# Interface swaps in a minibinder against inositol-1-monophosphatase

The target was inositol-1-monophosphatase from Thermotogota.

Target sequence: MEVICEAAVKAGKFALEKLGKIEKIDVKSHFSDVVTDVDYACQKMIVEIIKRKIPDAIFVLEEGKGGKSIPYAEKVFLIDPIDGTLNYSHSLPFFGVSIARLDKGQITEAAVYAPFSNELFYAKKGFGAFLNGKRIYNERQPSLKESLLVTGIPYDQNLFDWTFKSIYEVSKVVQEVRILGSAAVELCYVSCGRLDGYWEIGLKPWDIAAGVLIASESGIQISGIKGDFDLEKGEILASVKSIHEDLKRILGEIV

Starting binder sequence: QLSKIQRDLAEYLAEYFDELWDEEDGDGDAPITLEEFIELFEESDDDDDSLLDKYFRRRRRKRR

Folding the sequences together gives this model.
Amino acid sequence: MEVICEAAVKAGKFALEKLGKIEKIDVKSHFSDVVTDVDYACQKMIVEIIKRKIPDAIFVLEEGKGGKSIPYAEKVFLIDPIDGTLNYSHSLPFFGVSIARLDKGQITEAAVYAPFSNELFYAKKGFGAFLNGKRIYNERQPSLKESLLVTGIPYDQNLFDWTFKSIYEVSKVVQEVRILGSAAVELCYVSCGRLDGYWEIGLKPWDIAAGVLIASESGIQISGIKGDFDLEKGEILASVKSIHEDLKRILGEIV
Amino acid sequence: QLSKIQRDLAEYLAEYFDELWDEEDGDGDAPITLEEFIELFEESDDDDDSLLDKYFRRRRRKRR
């Protein structure tokens, strides 16, 4: 088992065991932007496990004092110890552990573990994507009206006008839109064919880096809202190819 | 003093590191006590030394 898979699974099982037993919730930049004592514990666990195999690993951590910028280096790990912390804080069992390895700015390895369903998503660049060790590839080709999309609401209310306009416009042409509360798990669901596309703005790199690699290795088309995908820009459209250009046009025309 | 979540993490890591020791370096020796591990856990600085390295160093000293 790859070290990032071991780390994701062990941290995710710890988080699942503690679901509903949180002792502390801290509010960060907004009342919708929270962190729990379990987030910090999972982060420490992941770091310790990865350091065992990769002692010179560089960590970019969502929580704590660690550096938030992504260095141009080998063995850089982006960690979101509980993606879906707001769900977690409400005991809503939809969240994942997200770990991505970057080497010189490229996402080279990824693990997302969804403990509530015991599903480990893994990818290595150029080697495909896997769910619980079985190769996954999304070959669906729905029309827009046959497609199920997922998005999220950023906590930054300056992004609300664009976000709710995007939901309105996409909802008029697709089968339905969901908001599930974990970007990492949502991208994995697109990767394995449960959803047909994902879009969001206002993201941090650790929210999506792992999911992006898993999605791209499973045949999903990845772009920005208007241009090419840029991990640090915090904007993404990920979908099956049959609907991608139409979605990109629709989203790109929103002002 | 450690919170309940921190103590649960320490117990989890102690068990995990003991399993790694037994797989890689173990010869049936006894693990360090939970109290000894908590001392290492409380001394740990996330940026400097890994807790696992401290655990293995402690196990090696006690093996002698």

All structures and binding outcomes here are computed predictions, with no affinity measurements behind them.

## The N-terminal end of helix 1

The first variant, p.Ile5Ala/p.Asp46Val, had much lower predicted affinity than the starting design, which remained the baseline. Binder Ile5 had rested against target Phe14, Lys18, Glu23, Asp37 and Val38, whereas binder Asp46 had no stable contact. The variant could not be placed reliably on the target. Alanine probably left too little side chain to cover Phe14 and Val38, although an effect of Val46 could not be excluded.

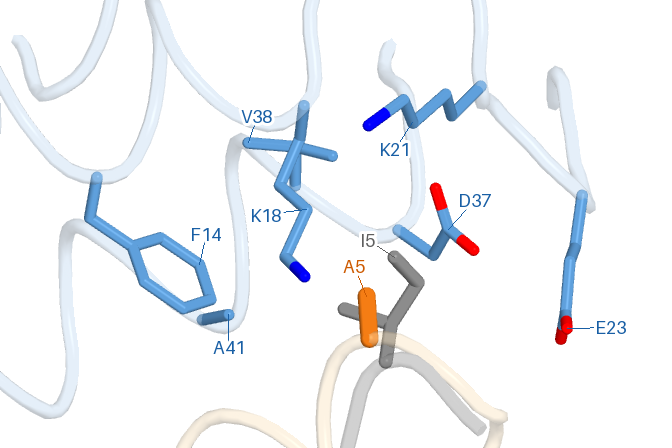
Binder swap p.Ile5Ala is shown near target Phe14, Asp37 and Val38, with the old side chain in gray, the new one in orange and target residues in blue. Only one of the repeated predictions is pictured each time, with dashes for its possible hydrogen bonds; the description keeps to bonds found in a majority of the models.

With p.Lys4His/p.Ile5Arg, the binder was predicted to bind far worse. No dependable pose emerged. Binder Lys4 had only grazed target Glu23, so the likelier cause was Arg5, which put a long, charged side chain where isoleucine had covered nonpolar surface.

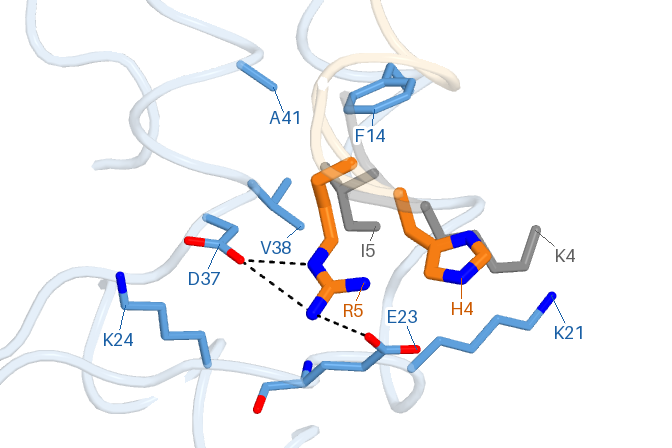
Binder swaps p.Lys4His/p.Ile5Arg are shown with target Phe14, Glu23, Asp37 and Val38.

The pair p.Ile5Phe/p.Tyr12Trp was expected to hurt binding severely. It enlarged both binder Ile5 and binder Tyr12, which had lain against target Lys10 and Met45. Both replacements suit nonpolar surfaces chemically, so the lack of a convincing complex suggested a problem of shape at one or both positions.

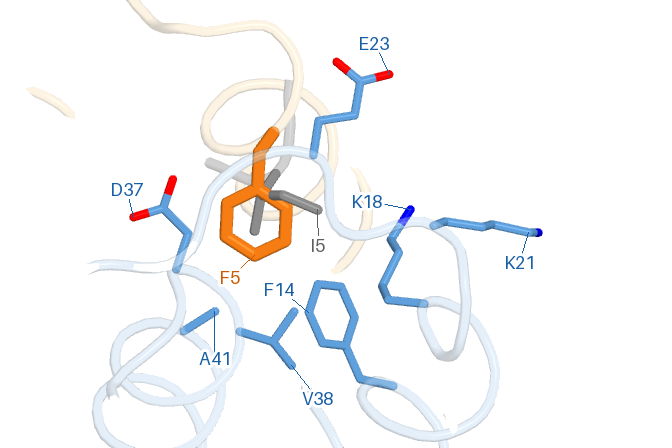
Binder swap p.Ile5Phe is shown beside target Phe14, Lys18 and Val38.

## The surface around target Arg52

For p.Leu20Glu/p.Leu52Val, predicted affinity was much higher, and this variant became the baseline. Binder Leu20 had simply leaned on target Arg52. Glu20 kept that contact and added salt bridges to Arg52 and Lys53, though it also lay near the like-charged target Glu6. Binder Val52 retained the backbone hydrogen bond to target Glu48 and the contact with Arg52, and also reached Lys51.

Elsewhere, binder Leu13 met target Met45 and Glu48, binder Lys4 approached target Lys18, and binder Tyr16 lost its hydrogen bond to Glu6. Charge pairing and closer packing were both plausible contributors, but the swaps were not separated.

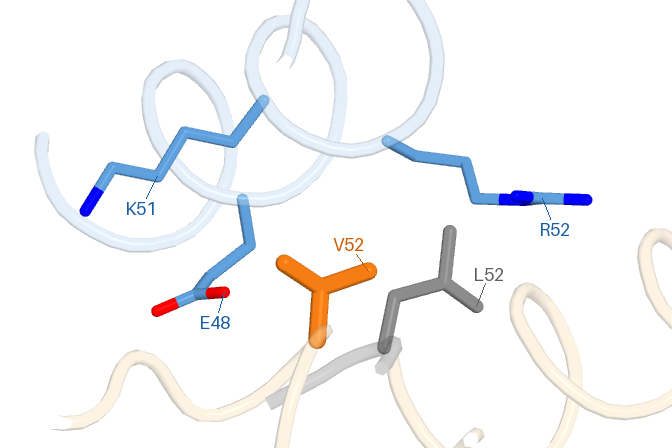
Binder swap p.Leu52Val is shown with target Glu48, Lys51 and Arg52.

The variant p.Ser3Asp/p.Glu24Lys was predicted to bind worse than this baseline. Binder Glu24 had formed a salt bridge with target Arg52, and Lys24 put a positive charge beside it instead. Binder Ser3 had only brushed target Glu23, whereas Asp3 brought a negative charge close to Glu23 and Asp37. Either repulsion could have outweighed the restored hydrogen bond from binder Tyr16 to target Glu6.

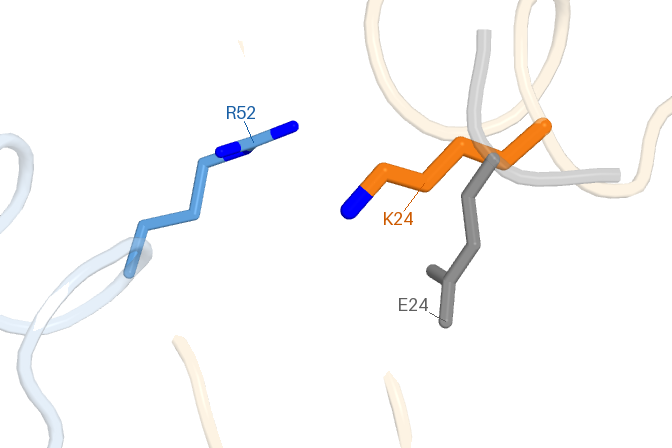
Binder swap p.Glu24Lys is shown next to target Arg52.

## The helix 1 face over target Phe14 and Met45

Predicted affinity was far lower for p.Leu9Tyr/p.Val52Thr. Binder Leu9 had sat against target Ala41, Lys44 and Met45, where a bulky tyrosine may not have fitted. Threonine resembles valine in shape but added a hydroxyl at binder position 52, which had contacted target Lys51 and Arg52. The model offered no trustworthy pose from which to distinguish these explanations.

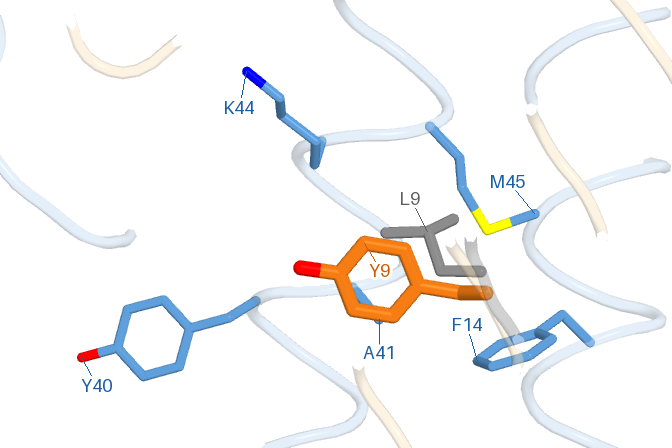
Binder swap p.Leu9Tyr is shown among target Ala41, Lys44 and Met45.

The swaps p.Asp8Glu/p.Leu9Ile were expected to hurt considerably. Binder Glu8 preserved the salt bridge to target Lys18 but lost the packing that Asp8 had made against Phe14 and Lys18. Binder Ile9 kept target Ala41 and Met45 and exchanged Lys44 for Phe14. The bridge from binder Glu20 to target Arg52 also disappeared. Small changes in length and branching may have shifted the helix, although the contacts did not fully explain so large a loss.

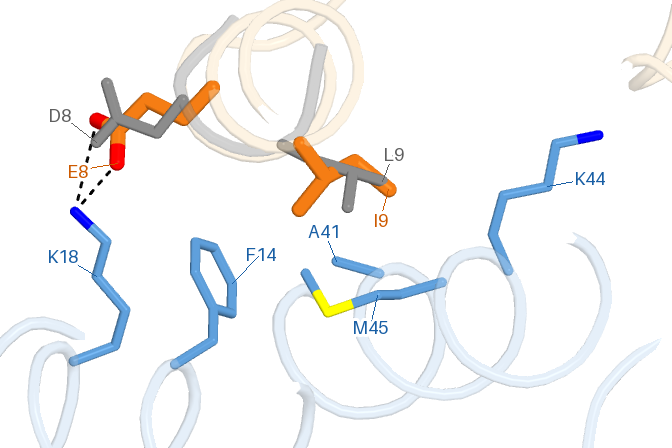
Binder swaps p.Asp8Glu/p.Leu9Ile are shown with target Phe14, Lys18, Ala41 and Met45.

The combination p.Lys4Leu/p.Ile5Phe was predicted to bind much worse, and its position on the target was uncertain. Leu4 removed a binder charge that had sat near the similarly charged target Lys18, while Phe5 replaced the isoleucine lying against target Phe14, Glu23 and Asp37. Phe5 had now accompanied a large predicted loss with different partner swaps, suggesting that a ring fitted poorly there.

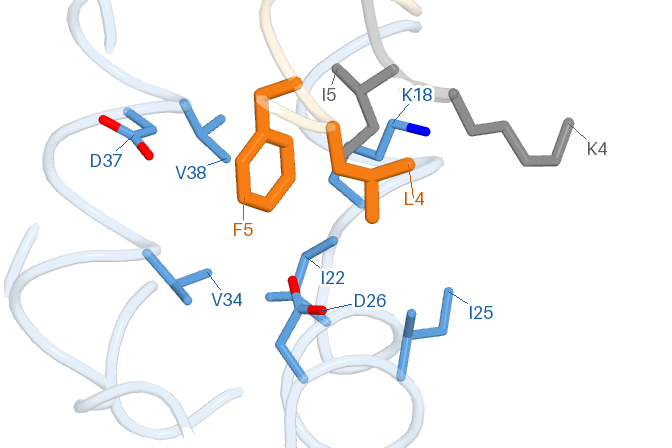
Binder swaps p.Lys4Leu/p.Ile5Phe are shown near target Lys18, Ile22, Asp37 and Val38.

Introducing p.Tyr12Ile/p.Glu20Lys gave higher predicted affinity, and both swaps entered the baseline. Binder Tyr12 had by then contacted only target Met45, while Ile12 reached Phe14 as well, a suitable setting for a compact hydrophobic side chain. At binder position 20, lysine gave up the bridges to target Arg52 and Lys53 but turned the repulsion with Glu6 into a salt bridge. Binder Tyr16 also regained its hydrogen bond to Glu6. Either swap could have driven the gain.

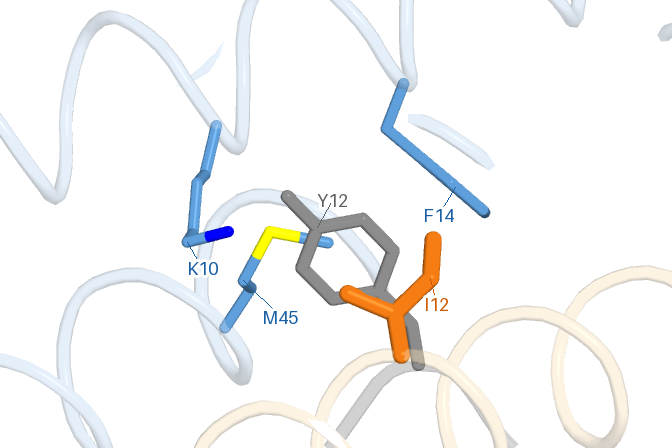
Binder swap p.Tyr12Ile is shown with target Lys10, Phe14 and Met45.

Against that baseline, p.Leu9Ala/p.Lys20Glu had lower predicted affinity. Binder Ala9 touched target Phe14 and Met45 but no longer reached Ala41 or Lys44. Binder Glu20 traded the bridge to target Glu6 for bridges to Arg52 and Lys53. The missing leucine bulk or the lost Glu6 pairing may have cost more than the new contacts returned.

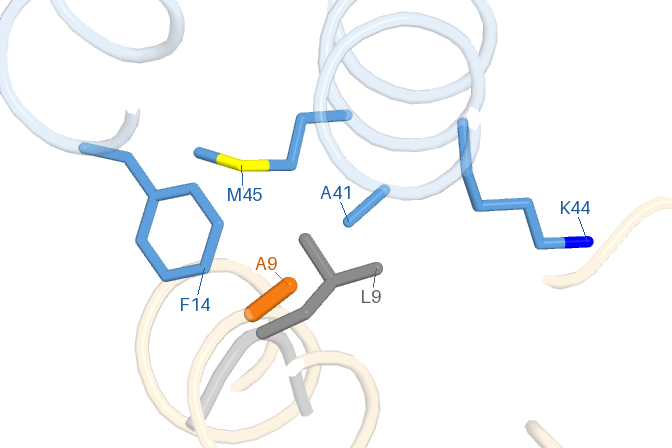
Binder swap p.Leu9Ala is shown with target Phe14, Ala41, Lys44 and Met45.

## Helix 2 and the polar contacts of helix 1

The variant p.Lys20Trp/p.Ser44Tyr was predicted to bind far worse. Binder Trp20 lay against target Ile49 and Arg52 but could not form the salt bridge to Glu6. Binder Ser44 had hydrogen-bonded to target Lys44, whereas Tyr44 rested against that residue and bonded to Glu48 instead. Binder Ile12, Leu13 and Val52 lost their contacts with target Met45, Glu48 and Lys51, respectively, as though the added rings had disturbed the surrounding fit.

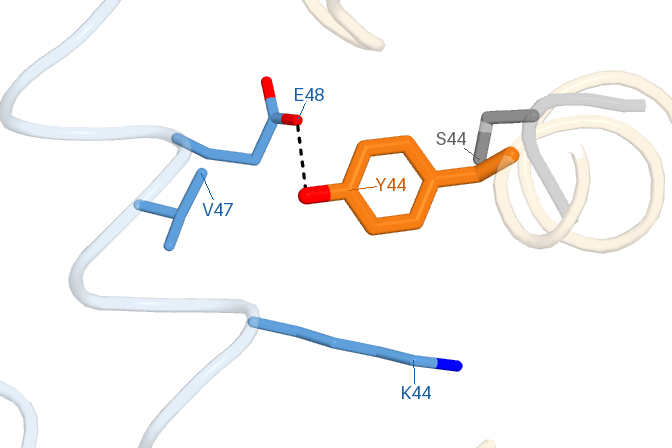
Binder swap p.Ser44Tyr is shown beside target Lys44, Val47 and Glu48.

Much lower affinity was predicted for p.Ile5Ser/p.Asp8Lys, which yielded no credible bound arrangement. Serine stripped hydrophobic bulk from binder position 5, beside target Phe14. Lysine reversed the charge of binder Asp8, which had paired with target Lys18. Each change offered a plausible reason for the loss.

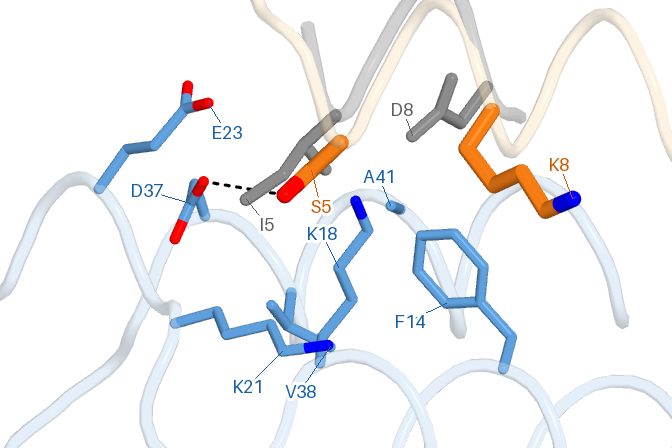
Binder swaps p.Ile5Ser/p.Asp8Lys are shown with target Phe14, Lys18, Asp37 and Val38.

Together, p.Leu9Ala/p.Lys20Glu/p.Phe41Trp/p.Asp46Glu were expected to help, and the variant became the baseline. Binder Ala9 again touched target Phe14 and Met45, and binder Glu20 again bridged to target Arg52 and Lys53. Binder Trp41 lay against target Lys44, as Phe41 had, and position 46 still made no lasting contact. Binder Ile5, Asp8 and Leu13 picked up target Val38, Phe14 and Ile49, respectively.

The swaps at positions 9 and 20 had lowered predicted affinity on this same background, so the reversal traced to Trp41, Glu46 or both. A broader ring might cover the lysine's aliphatic chain better, and glutamate favors helices more than aspartate does, but the contacts settled neither idea.

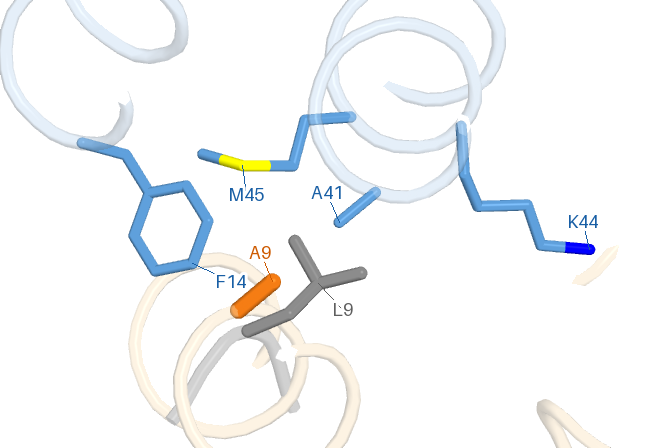
Binder swap p.Leu9Ala is shown in this variant with target Phe14, Ala41, Lys44 and Met45.

## Contacts around target Glu48

With p.Leu13Phe/p.Phe17Met, predicted affinity was far lower, and no pose could be trusted. Binder Leu13 had fitted against target Glu48 and Ile49, with binder Phe17 also against Glu48. Moving the aromatic bulk one helical turn may have crowded position 13 while leaving position 17 underfilled.

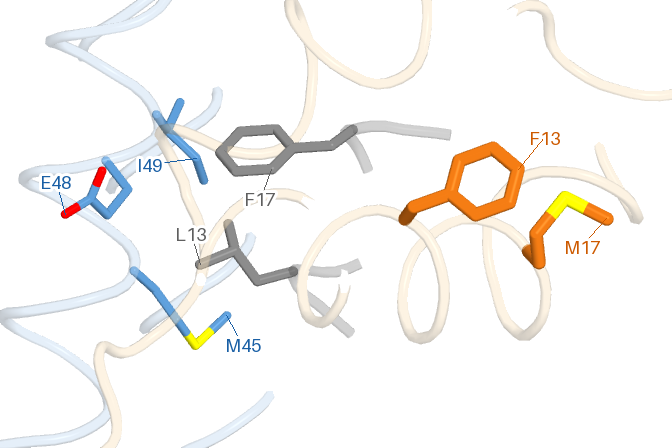
Binder swaps p.Leu13Phe/p.Phe17Met are laid onto the earlier design's pose, beside target Met45, Glu48 and Ile49.

The pair p.Ile5Ala/p.Val52Phe was predicted to bind much worse. Binder Ala5 only skimmed the patch of target Phe14, Asp37 and Val38 that isoleucine had covered. Binder Phe52 kept target Arg52 but lost Lys51 and the backbone hydrogen bond to Glu48. Binder Leu51 and Phe56 also parted from target Lys44 and Arg52, respectively. Both ends of the interface appeared to loosen, despite new contacts from binder Ser3, Lys4 and Ile12.

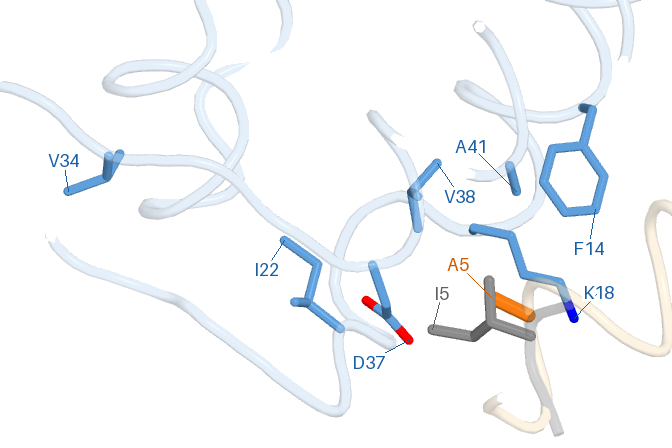
Binder swap p.Ile5Ala is shown with target Phe14, Asp37, Val38 and Ala41.

The swaps p.Phe17His/p.Phe56Trp were expected to hurt substantially. The more polar His17 of the binder contacted target Arg52 instead of Glu48, while binder Trp56 stayed against Arg52, as Phe56 had. Binder Leu51 lost target Lys44, and binder Glu20 gained a backbone hydrogen bond to Arg52. Reduced hydrophobic packing at position 17 may have contributed, but these modest rearrangements left the size of the effect unexplained.

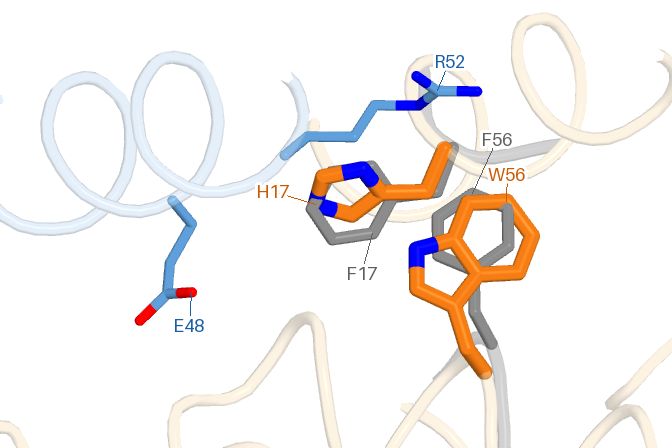
Binder swaps p.Phe17His/p.Phe56Trp are shown with target Glu48 and Arg52.

For p.Ile12Val/p.Glu20Lys/p.Leu51Ile/p.Val52Pro, predicted affinity was much lower. The shorter binder Val12 kept target Met45 but lost Phe14, and binder Lys20 bridged to target Glu6 instead of Arg52 and Lys53. Binder Ile51 still touched target Glu48 but lost Lys44 and its backbone hydrogen bond. Binder Pro52, which has no amide hydrogen to donate, made no stable contact. The polar links from binder Ser44 and Asp45 to target Lys44 also vanished. Disruption at the start of helix 3 was a likely cause, though no swap was isolated.

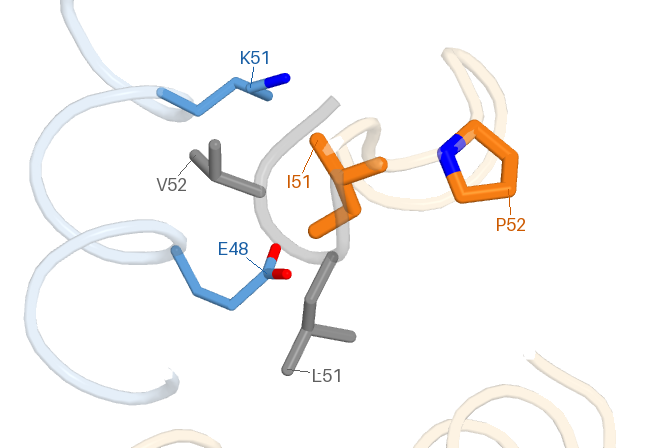
Binder swaps p.Leu51Ile/p.Val52Pro are shown with target Glu48 and Lys51, with the old binder laid onto the new pose.

## The whole interface

The best design carried p.Leu9Ala/p.Tyr12Ile/p.Leu20Glu/p.Phe41Trp/p.Asp46Glu/p.Leu52Val relative to the start. Its predicted affinity was far higher, and its interface was modelled with confidence.

Final binder sequence: QLSKIQRDAAEILAEYFDEEWDEEDGDGDAPITLEEFIELWEESDEDDDSLVDKYFRRRRRKRR

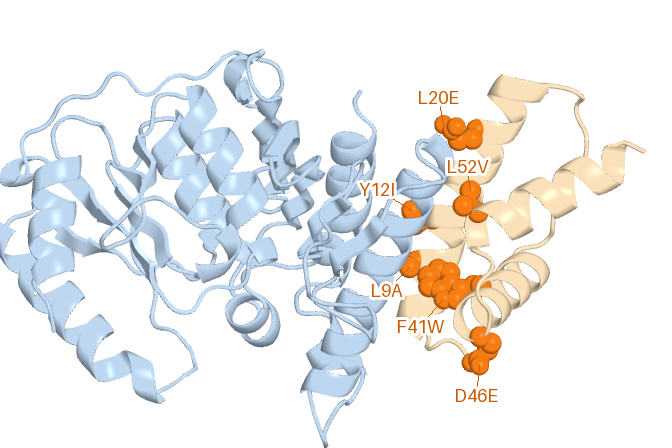
The whole final complex is shown with the target in pale blue, the binder in pale orange and side chains that differ from the start as orange spheres.

Although every variant combined several swaps, the predictions favored a recognizable pattern. Binder helix 1 covered target Phe14, Val38, Met45 and Ile49 with aliphatic side chains: isoleucine at positions 5 and 12, leucine at 13, and leucine or, in the right background, alanine at 9. Binder Phe17 lay against target Glu48, and Tyr16 hydrogen-bonded to Glu6.

Around this core, the predictions favored acidic binder residues facing the target's basic ones, with Asp8 at Lys18, Glu24 at Arg52 and Asp45 at Lys44. Binder position 20 accepted glutamate toward Arg52 and Lys53 or lysine toward Glu6, depending on the other swaps. Target Lys44 was also met by binder Ser44 and an aromatic ring at 41, with Trp41 favored in the company of Glu46. In helix 3, binder Leu51 and Val52 held target Glu48 through backbone hydrogen bonds, and Phe56 lay against Arg52.

The predictions disfavored variants that replaced binder Ile5, put larger rings at positions 9, 12, 13, 20, 44, 52 or 56, reversed the charge at 8 or 24, or lost the backbone bonds to target Glu48.